The target is the bacterial thiamine biosynthesis protein ThiS: MTDTITINGQPQAYSQPQTVLQLLQSLKAPVTGVAVAVNDRIIPKSHHAELQITAGDRVEIVHAVGGG

The starting binder is an antibody Fv: VH: EVKLLESGPGLVQPSQTLSLTCTVSGFALARRSISWVRQPPGKGLEWIAAILPLGLTEYNSALKSRLSINRDTSKSQVFLKMNSLQTEDTAIYFCTRETFREFTLYWGPGTMVTVSS VL: DIQMTQSPPSLSASLGDKVTITCQASQDVFGLLAWYQQKPGKAPRQLIRYASQLALGTPSRFSGSGSGRDFSFSISNVASEDIASYYCLQILDNLTFGAGTKLEIK

Structure prediction before any mutation:
Amino acid sequence: MTDTITINGQPQAYSQPQTVLQLLQSLKAPVTGVAVAVNDRIIPKSHHAELQITAGDRVEIVHAVGGG
Amino acid sequence: EVKLLESGPGLVQPSQTLSLTCTVSGFALARRSISWVRQPPGKGLEWIAAILPLGLTEYNSALKSRLSINRDTSKSQVFLKMNSLQTEDTAIYFCTRETFREFTLYWGPGTMVTVSS
Amino acid sequence: DIQMTQSPPSLSASLGDKVTITCQASQDVFGLLAWYQQKPGKAPRQLIRYASQLALGTPSRFSGSGSGRDFSFSISNVASEDIASYYCLQILDNLTFGAGTKLEIK
Repeated sequence: MTDTITINGQPQAYSQPQTVLQLLQSLKAPVTGVAVAVNDRIIPKSHHAELQITAGDRVEIVHAVGGG
Repeated sequence: EVKLLESGPGLVQPSQTLSLTCTVSGFALARRSISWVRQPPGKGLEWIAAILPLGLTEYNSALKSRLSINRDTSKSQVFLKMNSLQTEDTAIYFCTRETFREFTLYWGPGTMVTVSS
Repeated sequence: DIQMTQSPPSLSASLGDKVTITCQASQDVFGLLAWYQQKPGKAPRQLIRYASQLALGTPSRFSGSGSGRDFSFSISNVASEDIASYYCLQILDNLTFGAGTKLEIK
């Protein structure tokens, strides 16, 4: 079975259930200093270890970059 | 066209339960979050509750014990109940759609609720 | 909950002035900060989102900046139609508005 998710608009293979935290780790993304939205909904940091990403989910990852 | 419209009782007495309805159109309620925000006369905006996709709910921690939010996606309606009303609950109540891309861009016009004996 | 400390609570300005309003979050909000204008009896109107991005239809004399916990909103060349209350909003963890700034023209 080959399913996908999108991350910042780019398709990526989704082969197994994972939490938001596990997704960040697999991408070698910072696990701190980021904000994550799933299906156009911000996921609080306290739920990153609990919320499961599922096939077809749209994920946005925002880094703490200076405004300006 | 995205639209939101609040409806409610106008005048209520202390200790009663407030029931508000937000009716939406122009988008599928099942896939969007709706928040309620209130504003007491002459004061600032206060977020009070949200209902998210899949029916998940979030509440302002100071008000949580008195609130419940529900929806009926087939009717495109979101319902807010607030128990044990006090005069301090007098406010205009707005519903708004929130998304990551737009934040709260679309708001209803608000409905005034006066809590008075 | 994330607290938003907005200042000043009120401003009095002359036409053509530049005014600045600030908001400080109790924690990093990752630029997930918007600014709203509200006139009496009306719903808030979004002017800026993502700290600095003008919403469609926002005049260029409005601007926003900041990151982390500290954000600023400015109106250059203040006009009479700018008489309103202004609020910041964070969306990182539920919604929290600043207490508001009432702008009057003297």

The site spans the target's strand residues A35, A37, E60 and V62 and a loop carrying D40, R41 and I42. At the start, heavy F100 lies across the strands and hydrogen-bonds to D40 through its backbone, while light F30 covers G33 to A35, H63 and A64.

Antibody residues are always marked heavy or light, unmarked residues belong to the target, and numbering is sequential along each chain. Each design is compared with its parent, the best design so far. All structures and binding effects here are predicted by computer, not measured in a laboratory.

What does heavy L54→H do in CDR-H2, where the leucine has no stable target contact? The swap is computed to be favorable, and this design becomes the parent. The histidine hydrogen-bonds to D57, and heavy R31 gains bonds to N39, A55 and D57, although CDR-H3 loses some contact with D40. A polar ring probably suits this acidic spot better than leucine.

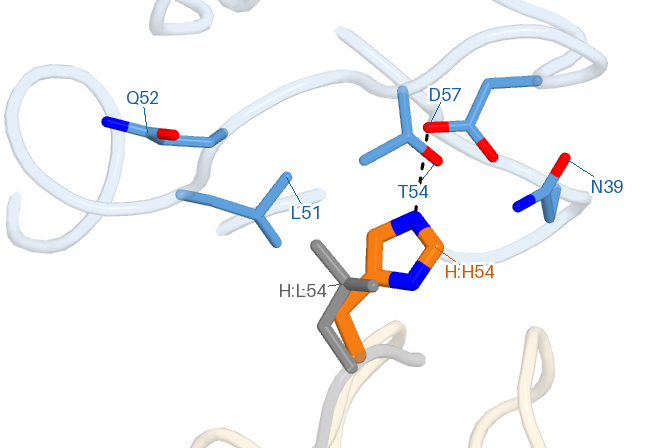
Heavy L54→H near N39, T54 and D57, with the old side chain overlaid in gray, the new one in orange and target residues in blue. The close-ups each come from a single predicted structure, whose polar contacts are dashed; the text goes by what most predictions agree on, which may be fewer bonds.

Heavy P53, also in CDR-H2, rests against V38, R41 and I43; how does heavy P53→M fare? It is computed to be unfavorable. Methionine keeps those partners and adds L51, but heavy L52 loses R41 and H47. Proline's rigidity may hold the neighboring residue in place.

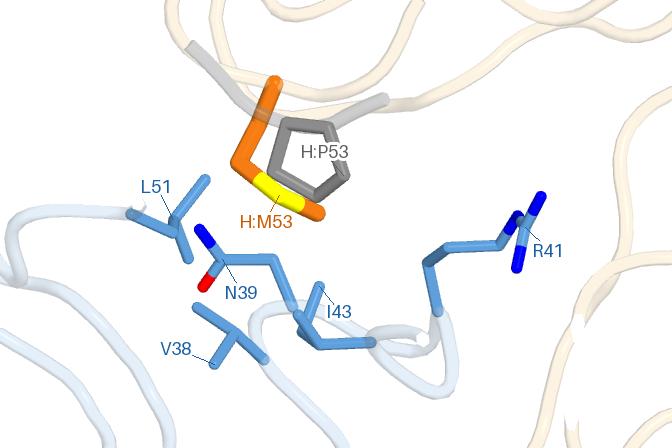
Heavy P53→M beside V38, R41, I43 and L51.

What about heavy L52→E, replacing that neighbor's packing against R41 and H47? This swap is computed to be unfavorable. Glutamate forms a salt bridge with R41 and a hydrogen bond to H47, but these perhaps fail to repay the lost packing and the cost of stripping water from a charge.

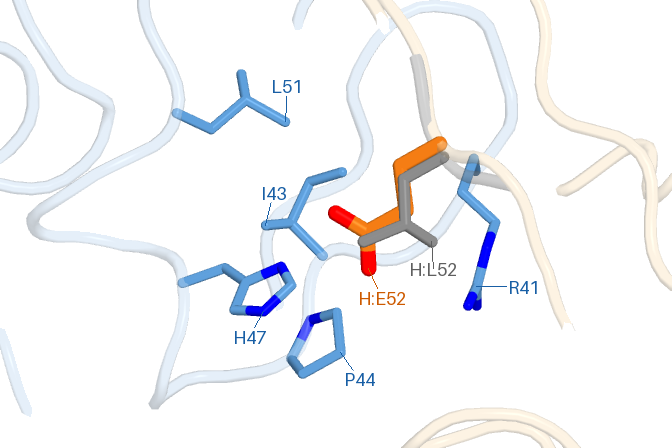
Heavy L52→E beside R41, P44 and H47.

How do heavy T57→R in CDR-H2 and light L92→I in CDR-L3 act together? The threonine only grazes H47, and the leucine A35 and I42. The pair is computed to be neutral, so the parent stays. Arginine still just brushes H47, and isoleucine I42, suggesting that both positions are peripheral.

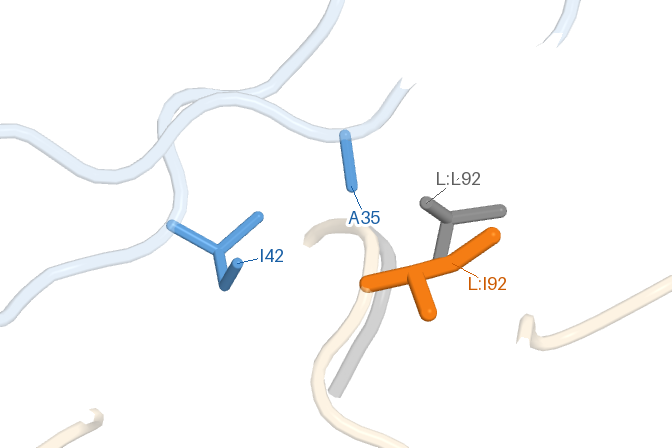
Light L92→I near A35 and I42.

What follows from pairing heavy P53→A with light N94→T in CDR-L3? The proline sits against V38, R41 and I43, while the asparagine skims R41 and P44. The result is computed to be strongly unfavorable. Alanine makes no lasting contact, threonine only skims P44, and heavy S33 loses its hydrogen bond to R41. Losing proline is a plausible cause, though neither swap is tested alone.

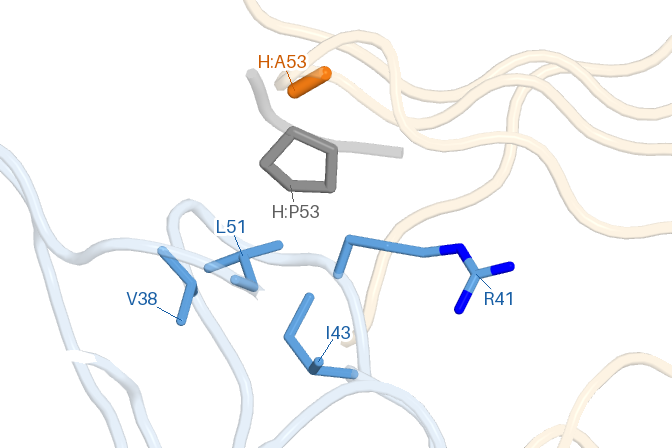
Heavy P53→A beside V38, R41 and I43.

Does heavy R31→K in CDR-H1 matter? The arginine hydrogen-bonds to N39 and A55, touches G56 and forms a salt bridge with D57. The swap is computed to be neutral and is not kept. Lysine retains everything but the G56 contact, so it appears to fill the same role.

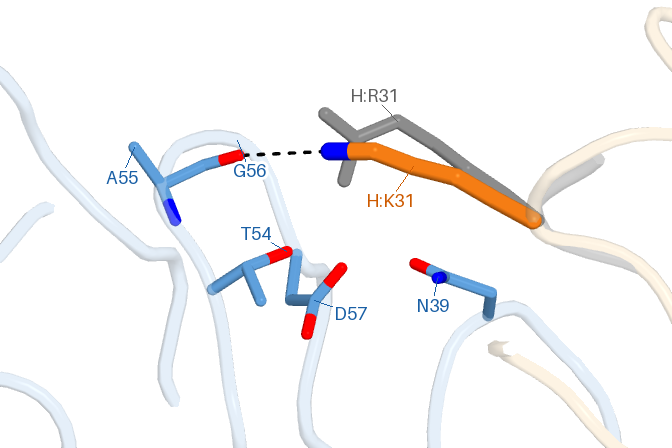
Heavy R31→K near N39, A55, G56 and D57.

In CDR-H3, heavy R101 lies against D40 and the like-charged R58; what does heavy R101→G do? Predicted binding is about unchanged, and the parent stays. Glycine preserves the arginine's backbone hydrogen bond to D40. Lost packing and relief from repulsion may cancel.

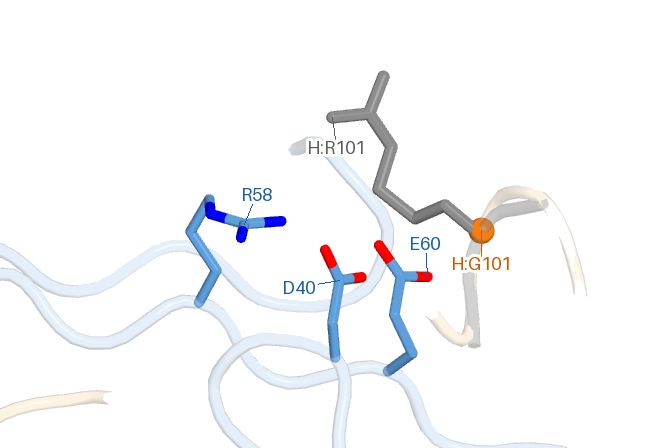
Heavy R101→G near D40, R58 and E60.

How does heavy L56→H fare in CDR-H2, where leucine covers H47, E50 and L51? The design is computed to be unfavorable. Histidine keeps E50 and L51 but loses H47, so leucine's nonpolar shape seems the closer fit.

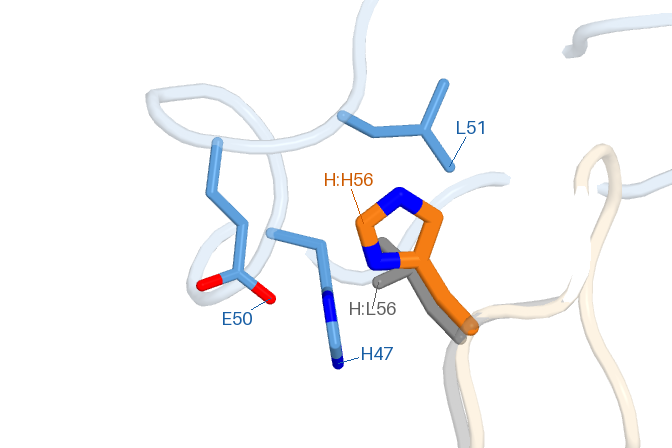
Heavy L56→H beside H47, E50 and L51.

What happens with light L92→Y, where leucine makes only glancing contact with A35 and I42? This swap is computed to be neutral and is left behind. Even the larger ring merely brushes V34 and I42, consistent with a position at the rim.

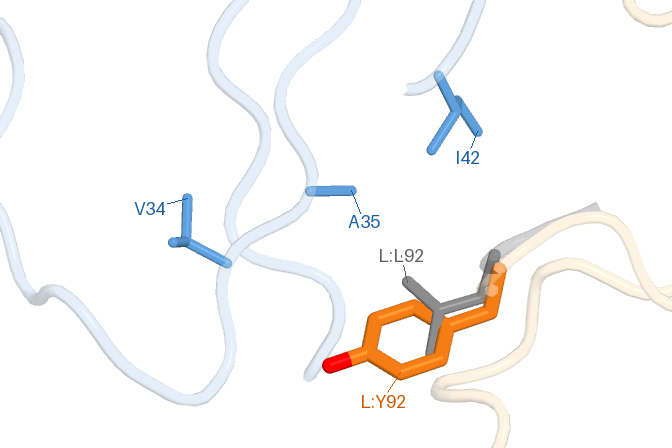
Light L92→Y near V34, A35 and I42.

Heavy T99 in CDR-H3 scarcely reaches D40; what comes of heavy T99→S? The computed effect is neutral, leaving the parent in place. Serine hydrogen-bonds to D40, but light F30 loses V34 and light L32 loses I42, which may offset the gain.

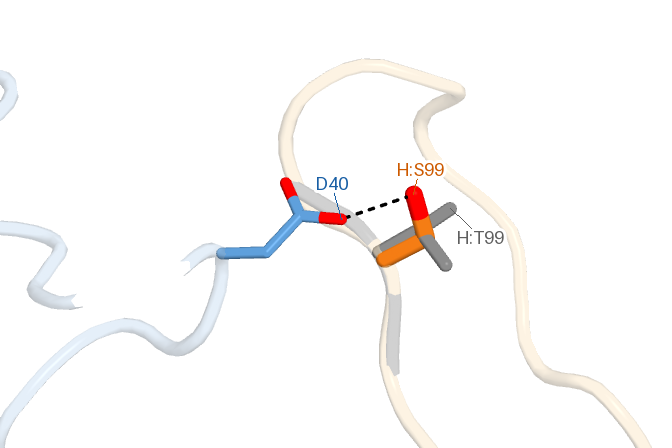
Heavy T99→S beside D40.

What if heavy H54→L accompanies heavy L56→I? In the parent, the histidine bonds to D57 and the leucine covers H47, E50 and L51. Together the swaps are computed to be strongly unfavorable. Heavy L54 finds no stable partner, heavy I56 keeps only L51, and heavy R31 loses its bonds to N39, A55 and D57. Undoing the first swap probably explains part of the loss, while isoleucine's share is unknown.

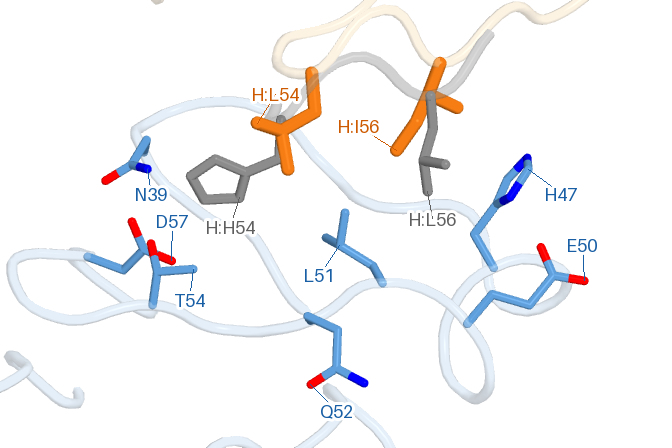
Heavy H54→L and heavy L56→I near H47, E50, L51 and D57.

How does heavy A50→P affect CDR-H2, where alanine lightly touches R41? It is computed to be unfavorable. Proline packs against R41, but the hydrogen bond from heavy S33 to R41 disappears, as does the backbone pairing of heavy F100 with D40. The ring may disturb the arrangement around this target loop.

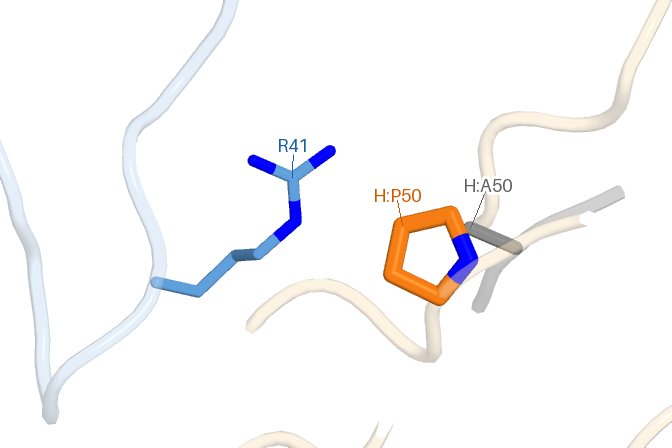
Heavy A50→P beside R41.

Heavy E58 in CDR-H2 touches H47 and hydrogen-bonds to it; what does the shorter acid of heavy E58→D do? The swap is computed to be favorable and joins the parent. Aspartate keeps both interactions, while heavy H54 gains packing and a hydrogen bond with T54, and heavy R31 settles against N39. The local contacts do not explain the gain, though the loop may sit better overall.

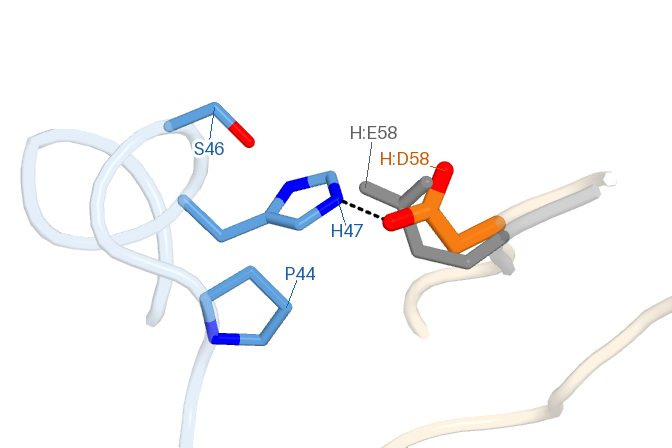
Heavy E58→D near P44, S46 and H47.

What does heavy R31→A do to this parent, whose arginine contacts N39, T54, A55 and G56 and forms a salt bridge with D57? The design is computed to be neutral and is not adopted. Only the backbone hydrogen bond to N39 remains, so the side chain apparently adds little net benefit despite its contacts.

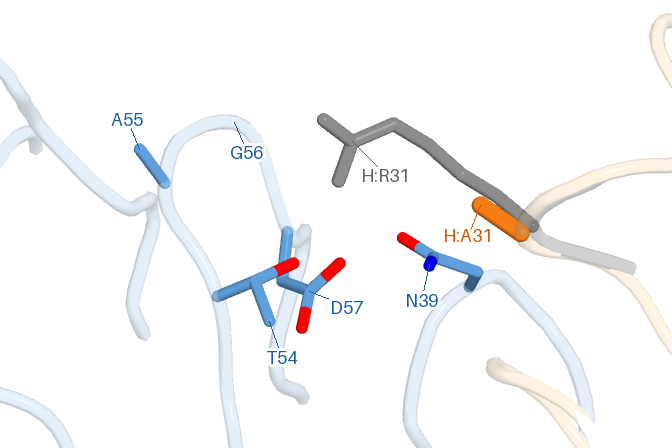
Heavy R31→A near N39, T54, A55 and D57.

How does heavy L52→Y compare with the leucine lying against R41 and H47? This swap is computed to be strongly unfavorable. Tyrosine keeps both partners and adds P44, but light F30 loses V34 and light N94 loses a hydrogen bond to R41. The bulkier ring may shift the target against the light chain.

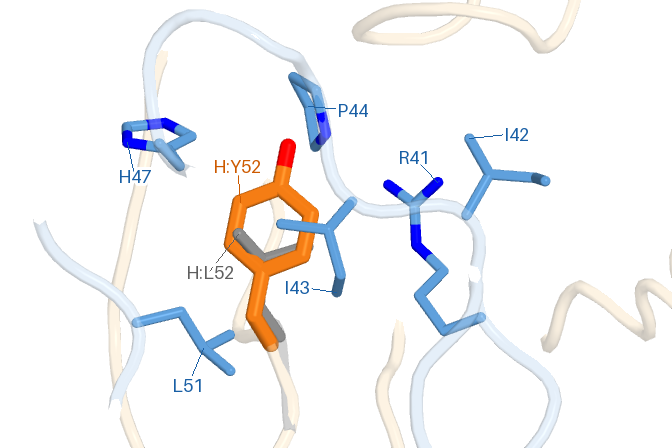
Heavy L52→Y beside R41, P44 and H47.

What happens when heavy R31→A comes with heavy T99→F? The arginine contacts N39 and T54 through D57, while the threonine only grazes D40. The combination is computed to be favorable and becomes the parent. Alanine keeps the backbone bond to N39, phenylalanine packs against D40, and heavy R101 replaces heavy R32 in a salt bridge with D40. Since alanine alone is neutral, the added aromatic packing probably supplies the gain, though it may depend on the pairing.

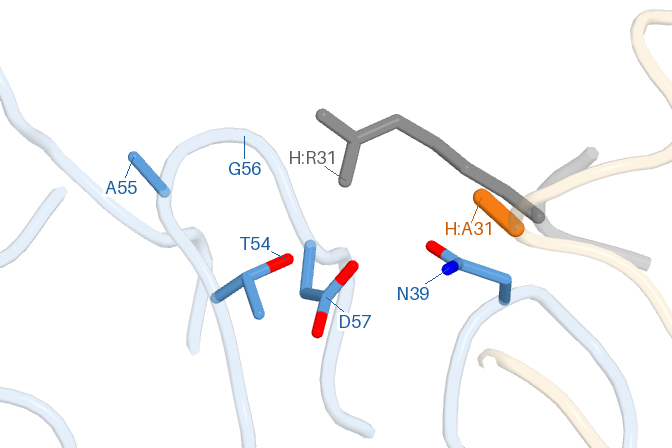
Heavy R31→A with N39, T54, G56 and D57.

This design is the best overall, carrying heavy R31→A, heavy L54→H, heavy E58→D and heavy T99→F. It is computed to be far more favorable than the start, and its interface is predicted with confidence.

Its sequence is: VH: EVKLLESGPGLVQPSQTLSLTCTVSGFALAARSISWVRQPPGKGLEWIAAILPHGLTDYNSALKSRLSINRDTSKSQVFLKMNSLQTEDTAIYFCTREFFREFTLYWGPGTMVTVSS VL: DIQMTQSPPSLSASLGDKVTITCQASQDVFGLLAWYQQKPGKAPRQLIRYASQLALGTPSRFSGSGSGRDFSFSISNVASEDIASYYCLQILDNLTFGAGTKLEIK

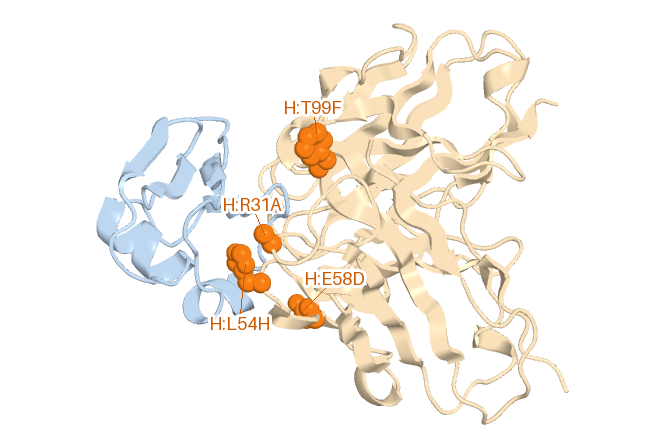
The whole final complex, with the target in pale blue, the binder in pale orange and side chains that differ from the start as orange spheres.

The predictions favor a binder that surrounds the target's D40 and R41 with complementary partners. Heavy R97 and heavy R101 form salt bridges with D40, while heavy E98 and heavy S33 engage R41. Heavy F100 and light F30 lay aromatic rings over the adjoining strands. Of these, only heavy R101 is varied, and its side chain appears dispensable.

In CDR-H2, the predictions favor leucine at heavy 52 and heavy 56, rigid proline at heavy 53, a hydrogen-bonding histidine at heavy 54 facing T54 and D57, and a short acid at heavy 58 facing H47. They also favor phenylalanine at heavy 99, at least alongside alanine at heavy 31. Heavy 31 and light 92 tolerate quite different side chains.

They argue against an acid or a large ring at heavy 52, proline at heavy 50, and the replacements tried at heavy 53 and heavy 56. A new contact alone is a poor guide, because several swaps add one while predicted binding worsens.